The surface this binder covers is a largely hydrophobic stretch of helices, with small glycines, serines and threonines among its aromatic side chains and arginines toward the edges. It belongs to a GtrA-like protein domain-containing protein from Opitutae.

The target sequence, possibly a single domain: MAALASAFFILWGVYINWNYGTEAIIQVGVTQGIISFVSTFISSDALQRLYRTIKRFGWHGSINVPVGFLLINGAIFGAHFLAGTPRILPTMAPGLIVSVFFCSAYTYRLSLAFAKREA

The starting design, a 70-residue minibinder that meets it with two helices: PRRSLFEAGLFKFAMHTLVGSVAAAARRRGGKPSPRTERTLFLVQLAAELIAQEFMLDDLDEQLEEELRQ

The predicted pose of the binder on its target:
Amino acid sequence: MAALASAFFILWGVYINWNYGTEAIIQVGVTQGIISFVSTFISSDALQRLYRTIKRFGWHGSINVPVGFLLINGAIFGAHFLAGTPRILPTMAPGLIVSVFFCSAYTYRLSLAFAKREA
Amino acid sequence: PRRSLFEAGLFKFAMHTLVGSVAAAARRRGGKPSPRTERTLFLVQLAAELIAQEFMLDDLDEQLEEELRQ
Repeated sequence: MAALASAFFILWGVYINWNYGTEAIIQVGVTQGIISFVSTFISSDALQRLYRTIKRFGWHGSINVPVGFLLINGAIFGAHFLAGTPRILPTMAPGLIVSVFFCSAYTYRLSLAFAKREA
Repeated sequence: PRRSLFEAGLFKFAMHTLVGSVAAAARRRGGKPSPRTERTLFLVQLAAELIAQEFMLDDLDEQLEEELRQ
């Protein structure tokens, strides 16, 4: 179901943007979409690797939340900067808000898994 | 397989592409998007990020369950 919904929204987005009739508008939208797609995979990997590194240094796993937040959103900011996004922070604002909860929830689930292994 | 993560990525791609294109089109027509338009685009993005978050957490749960089997 989620795969079909995603495919439908992609096709719908292409169709709606084609009606505006300019390559530059589509290019701006696709650039933002590509950054979002890539960041999904990077953030998952980064939080897992960072959590494992923190635990290897003997630090508390909750440090993963602020450090992961800064690392992930810093990378996204850099990607927008290199792509030439005209208003980077407003573009990132919804993701910044959600990433507070995401990093917290992701780290919590990692901590539970590590606690089970140690038991 | 990482199906939930891939679906989250595709959903975010579609929603951010749509939002970015609408914002760019609005700027070309009127120079500046209206505050109401910017609020709507912000809320759409926020909803999309929340939905994607659920899929990404599902992916993590699936990975952790697989590791426990091994």

All structures here come from a model, and every effect on binding is computed from them rather than measured. Each variant is made from the parent, the best design so far, and compared with it.

## Positions 16 and 61

Would His16 to Gln with Asp61 to Trp be a step backward for this binder? Yes, predicted binding worsens. In the parent, His16 hydrogen-bonds to target Ser36, and Asp61 forms a salt bridge with target Arg109. Tryptophan cannot supply that negative charge, but the variant has no reliable placement on the target, so we cannot tell which change matters.

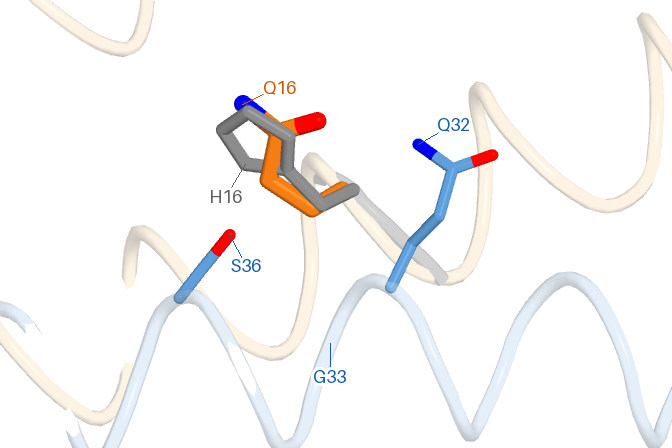
His16 to Gln near target Gln32, Gly33 and Ser36, with the old side chain gray, the new one orange and the target's residues blue. Only one of the repeated predictions is pictured each time, with dashes for its possible hydrogen bonds; the description keeps to bonds found in a majority of the models.

## Positions 24 and 53

What's the likely effect of Ala24 to Glu with Gln53 to Met? A predicted gain in binding, and both are carried forward. Glu24 lies against target Ile25 and Val28, as alanine did. Met53 keeps target Val98 and Phe102 and also reaches Phe101. A flexible, nonpolar side chain plausibly suits this oily patch better than an amide, though Glu24 may contribute too.

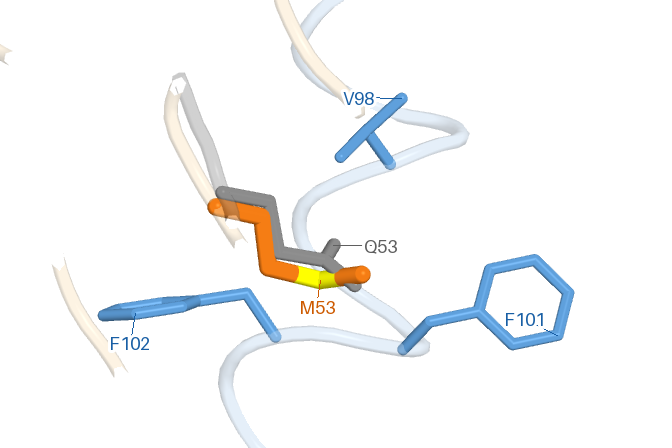
Gln53 to Met beside target Val98, Phe101 and Phe102.

## Positions 42 and 64

How do Phe42 to Ile and Leu64 to Ile alter the way the binder recognises the target? Predicted recognition worsens. Phe42 spreads across target Ala93, Pro94 and Ile97, whereas the shorter isoleucine only grazes Pro94. Position 64 meets target Ala113 either way, so the missing ring is the likelier cause.

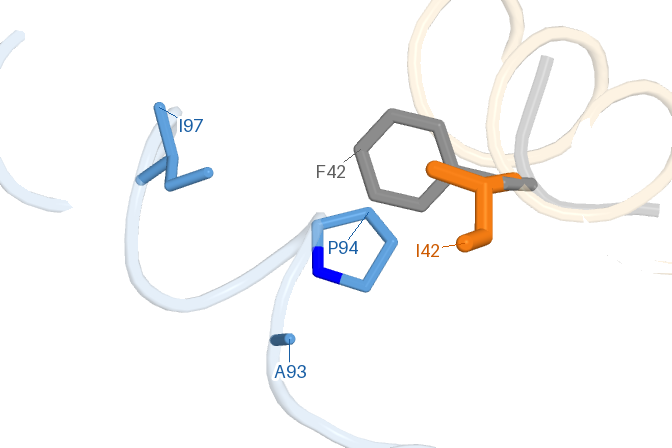
Phe42 to Ile beside target Ala93, Pro94 and Ile97.

## Positions 12 and 13

Would Lys12 to Tyr with Phe13 to Val set the binder back? Yes, predicted binding falls sharply. The parent rests Lys12 on target Ser36 and Phe13 on target Gly33, Ile34 and Phe37. A glycine leaves room on a helix that a ring can fill and valine probably cannot, although the model finds no convincing complex in which to check this.

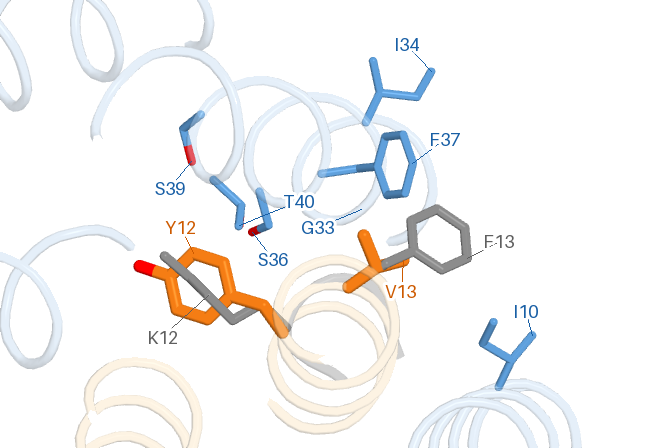
Lys12 to Tyr and Phe13 to Val near target Gly33, Ile34, Ser36 and Phe37.

## Positions 13 and 57

What should we expect from Phe13 to Met with Leu57 to Trp? A large loss in modelled binding. Besides giving up the ring over target Gly33, this variant replaces a leucine fitted against target Ala105, Tyr106 and Arg109. Tryptophan may be too bulky there, but how the variant sits is uncertain, and either substitution could be responsible.

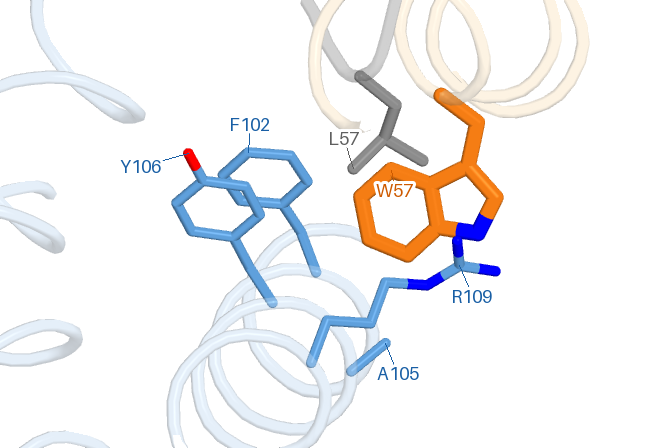
Leu57 to Trp among target Phe102, Ala105, Tyr106 and Arg109.

## Positions 53 and 67

How does recognition respond to Met53 to Arg with Glu67 to Asp? It worsens in the prediction. Asp67 preserves the salt bridge to target Arg117. Arg53 still touches target Val98 and Phe102, but loses Phe101 and brings a charge to a nonpolar patch, which supports the idea that methionine suits this spot.

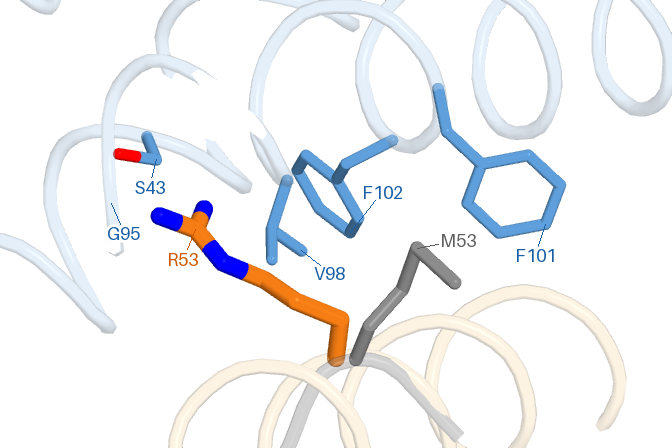
Met53 to Arg near target Val98, Phe101 and Phe102.

## Positions 9 and 27

Would Gly9 to Ala with Arg27 to Met be a step backward? No, a predicted step forward, and this becomes the parent. Gly9 hardly reaches the target, while alanine's methyl group settles against target Phe37, Thr40 and Phe41. Alanine also favors a helix more than glycine does. Position 27 meanwhile trades target Pro86 for Arg87, so the credit cannot be assigned cleanly.

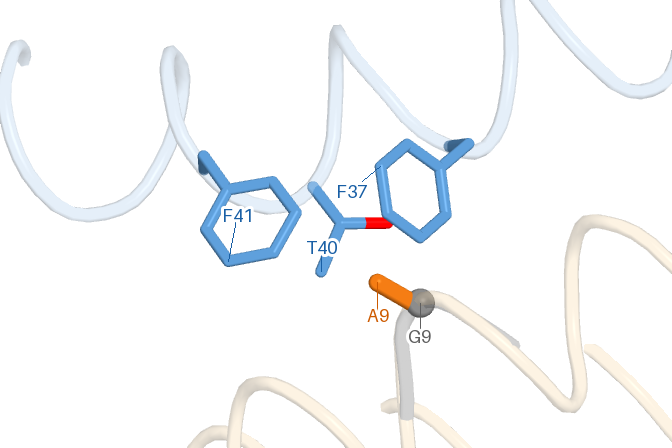
Gly9 to Ala beside target Phe37, Thr40 and Phe41.

## Positions 9 and 33

What's the likely effect of Ala9 to Ser with Pro33 to Tyr? A predicted loss in binding. Ser9 keeps alanine's neighbors and adds a hydrogen bond to the backbone of target Phe41, which may not repay the cost of burying a hydroxyl. In the binder's loop, Tyr33 only brushes target Arg87, where proline made steady contact, and binder Met27 loses that arginine too.

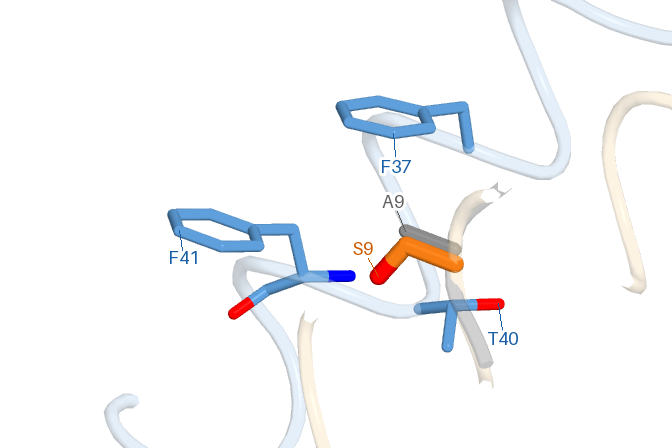
Ala9 to Ser beside target Phe37, Thr40 and Phe41.

## Positions 12 and 21

How do Lys12 to Gly and Ser21 to Val affect recognition? It is predicted to become far worse. Glycine removes the side chain lying on target Ser36 and may loosen the helix. Ser21 sits just within reach of target Ile25, Ile26 and Gly29, where a branched valine might crowd the approach. Without a dependable structure for the variant, both ideas stay tentative.

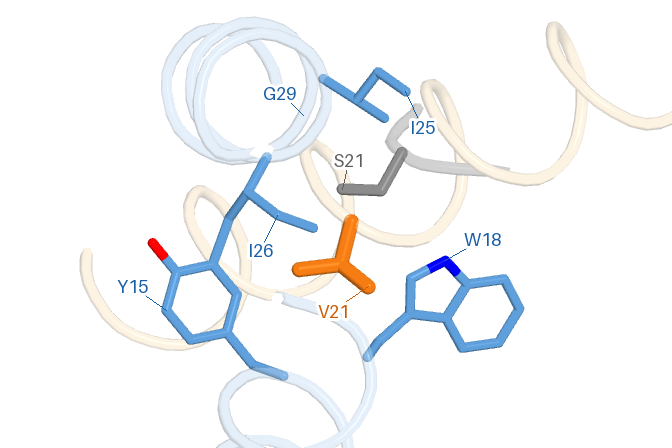
Ser21 to Val near target Ile25, Ile26 and Gly29, with the variant laid onto the parent's pose.

## Positions 11 and 64

Would Phe11 to Tyr with Leu64 to Tyr cost the binder anything? Yes, modelled binding drops steeply. Position 11 has no lasting target contact in either form. Tyr64 keeps target Ala113 but exchanges Arg109 for Lys116, and binder Leu57 loses target Phe102. The larger ring may disturb the seating of the second helix, though these shifts hardly explain so large a drop.

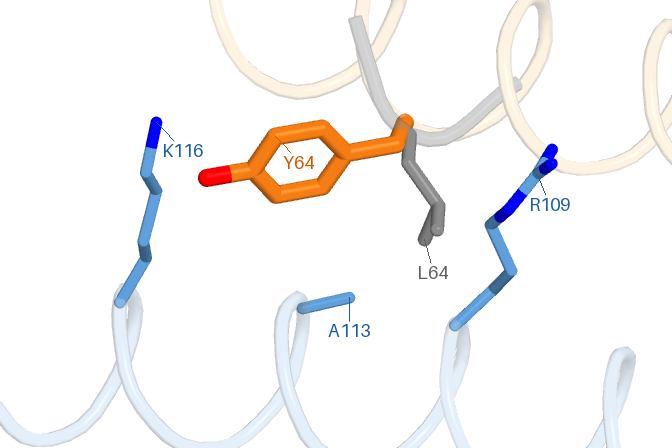
Leu64 to Tyr near target Arg109, Ala113 and Lys116.

## Positions 12 and 46

What is likely to follow from Lys12 to Arg with Leu46 to Phe? Stronger predicted binding, so both substitutions stay. Where lysine simply leans on target Ser36, arginine also hydrogen-bonds to its backbone and to target Ser39 and Thr40. Its broad guanidinium group seems well matched to this polar cluster. Phe46 keeps target Ile97 and swaps Pro94 for Val98, and may share in the gain.

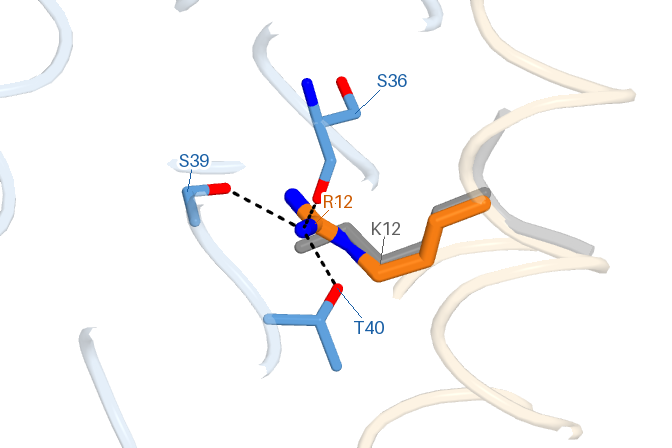
Lys12 to Arg beside target Ser36, Ser39 and Thr40.

## Positions 20 and 55

How do Gly20 to Ala and Phe55 to Met change the way the target is recognised? Predicted recognition is essentially unchanged, and the parent stays. Ala20 makes contact with target Gln32, which glycine only skims, while position 55 has no regular partner on the target before or after. An added contact need not bring an improvement.

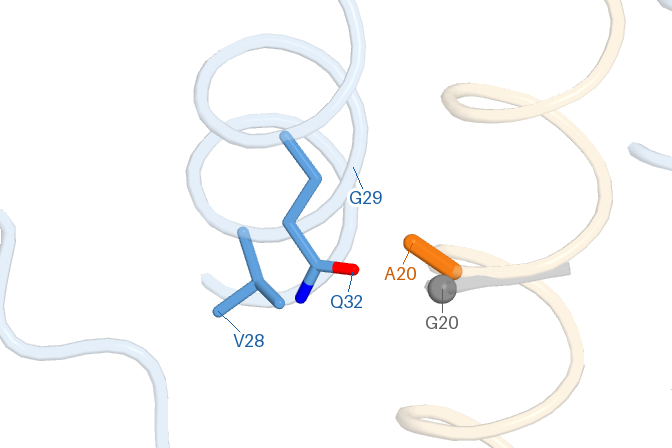
Gly20 to Ala near target Val28, Gly29 and Gln32.

## Positions 24 and 42

Would Glu24 to Trp with Phe42 to Tyr be a step backward? Yes, a long one in predicted binding. Trp24 adds target Gly21 and Ala24 to its contacts with Ile25 and Val28, but the binder's neighboring Ala25 loses target Ile25. Tyr42 retains target Pro94 while losing Ala93 and Ile97. Extra bulk at one site, or a hydroxyl at the other, may upset a close fit.

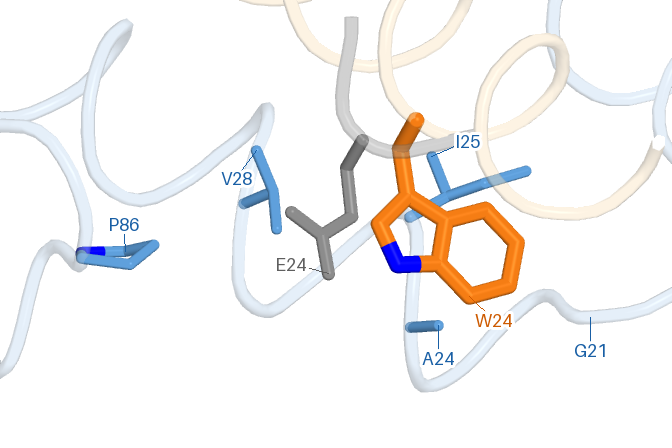
Glu24 to Trp near target Gly21, Ala24, Ile25 and Val28.

## Positions 12 and 49

What's the likely effect of Arg12 to Ile with Glu49 to Trp? A loss in computed binding. Ile12 still touches target Ser36, but its hydrocarbon side chain cannot make arginine's hydrogen bonds, and binder His16 loses its bond to that serine as well. Trp49 meets the same target Gly95 and Val98 as glutamate, apparently offering little in return.

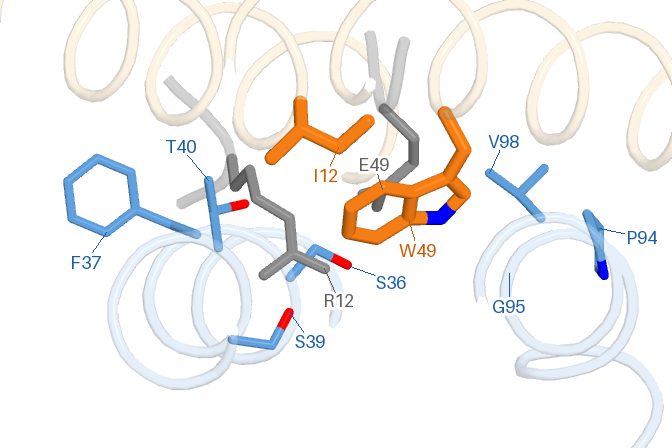
Arg12 to Ile and Glu49 to Trp, with target Ser36, Ser39, Thr40, Gly95 and Val98.

## Positions 8 and 17

What do Ala8 to Thr and Thr17 to Arg do to recognition? It deteriorates greatly in the model. The parent's Ala8 scarcely meets target Thr40, while Thr17 nestles against target Gly29 and Val30 and hydrogen-bonds to the glycine's backbone. So close an approach probably leaves little room for arginine, though the variant yields no trustworthy arrangement to inspect.

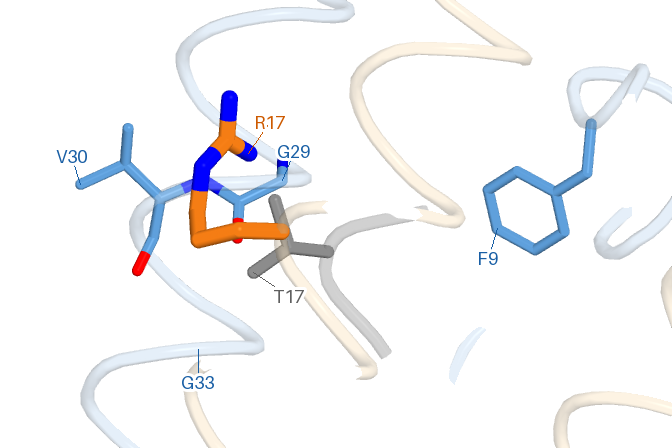
Thr17 to Arg near target Phe9, Gly29, Val30 and Gly33.

## Positions 5 and 29

Would the binder lose ground with Leu5 to Gln and Arg29 to Leu? Yes, binding is expected to be much weaker. Leu5 covers target Thr40 and Phe41; glutamine keeps Phe41 and hydrogen-bonds to target Ser44, but gives up Thr40. Lost hydrophobic packing is a reasonable suspect. Position 29 stays largely clear of the target, though it could affect the binder's own fold.

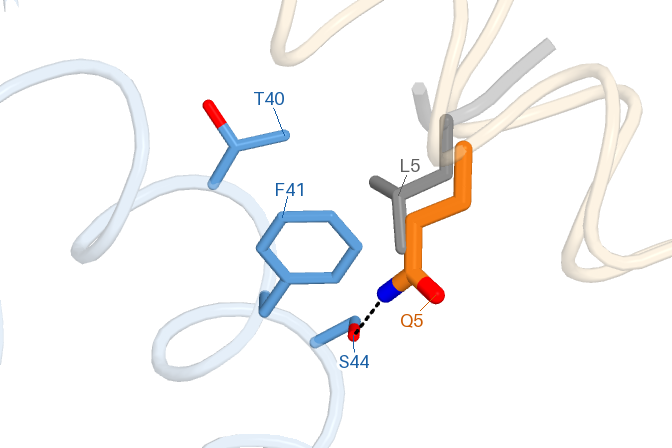
Leu5 to Gln beside target Thr40, Phe41 and Ser44.

## Positions 1 and 27

What should we expect from Pro1 to Ser with Met27 to Arg? A gain in predicted binding, and both are kept. Position 1 makes no consistent target contact. The restored Arg27 lies along target Pro86 and Arg87, where methionine meets only Arg87, so its reach may outweigh the like charges. This hints that Ala9 drove the gain when this arginine was removed, though neither comparison isolates position 27.

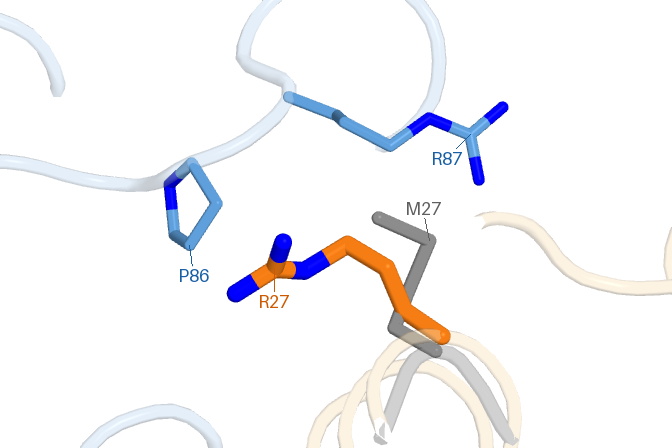
Met27 to Arg beside target Pro86 and Arg87.

## Positions 5 and 13

How do Leu5 to Phe and Phe13 to Gly alter recognition? It is predicted to suffer badly. Phe5 keeps target Thr40 and Phe41 and adds Ser44. Gly13, however, has no side chain to replace the ring against target Gly33, Ile34 and Phe37. Every variant lacking Phe13 fares far worse, which points to that ring even though each carries a second substitution.

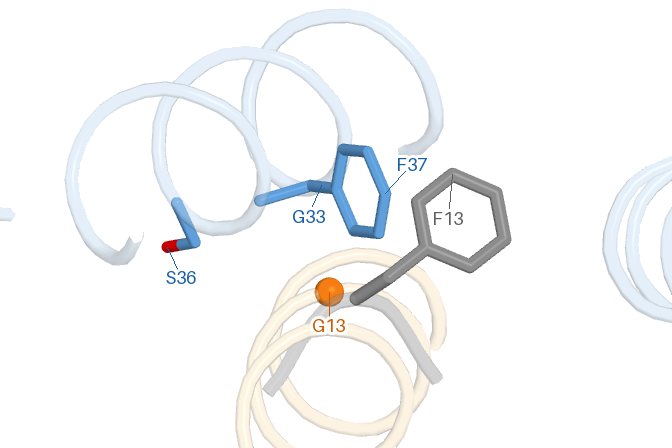
Phe13 to Gly near target Gly33, Ser36 and Phe37, with the parent laid onto the variant's pose.

## Positions 49 and 64

Would Glu49 to Arg with Leu64 to Ala be a step backward? Yes, computed binding worsens. Arg49 reverses the charge while keeping target Gly95 and Val98. Ala64 loses target Arg109 and only just reaches Ala113, and elsewhere binder Arg12 lets go of target Ser36. Thinner packing is a plausible cause, but the charge change may count too.

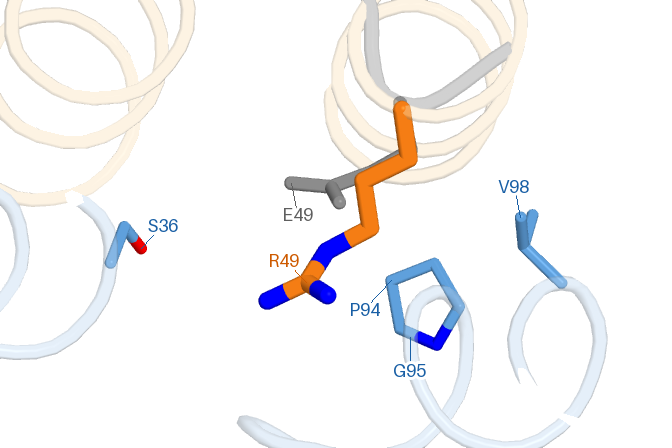
Glu49 to Arg near target Pro94, Gly95 and Val98, with the parent laid onto the variant's pose.

## What the target asks of a binder

The best design is the parent reached with Pro1 to Ser and Met27 to Arg: SRRSLFEAALFRFAMHTLVGSVAEAARRRGGKPSPRTERTLFLVQFAAELIAMEFMLDDLDEQLEEELRQ

It is predicted to bind far better than the start, from which it differs by Pro1 to Ser, Gly9 to Ala, Lys12 to Arg, Ala24 to Glu, Leu46 to Phe and Gln53 to Met.

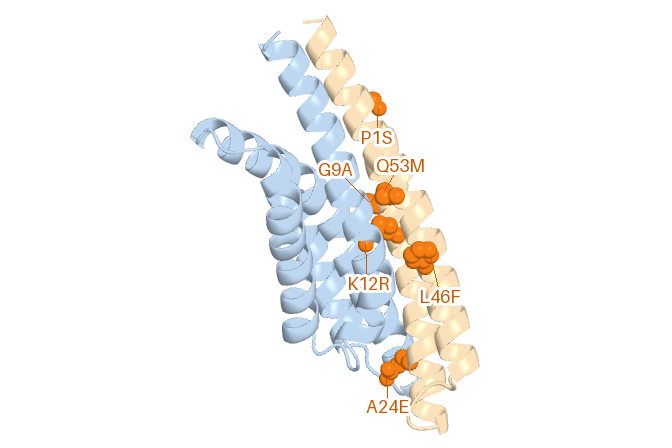
The whole final complex, with the target pale blue, the binder pale orange and the side chains that differ from the start as orange spheres.

Because the substitutions come in pairs, preferences at single positions are inferences. On the binder's first helix, the predictions favor nonpolar Leu5 and small Ala9 against target Thr40 and Phe41, the Phe13 ring over target Gly33, and compact Thr17 beside target Gly29. Arg12 and His16 supply hydrogen bonds around target Ser36.

On the second helix, they favor Phe42 and Phe46 around target Ile97, flexible Met53 against target Phe101 and Phe102, and leucines at 57 and 64. The binder's acidic Glu38, Asp61 and Glu67 pair with target Arg87, Arg109 and Arg117, respectively.

The predictions argue against shrinking binder positions 13, 42 or 64, putting polar groups at 5, 9, 42 or 53, and forcing bulky side chains into 17, 24, 57 or 64.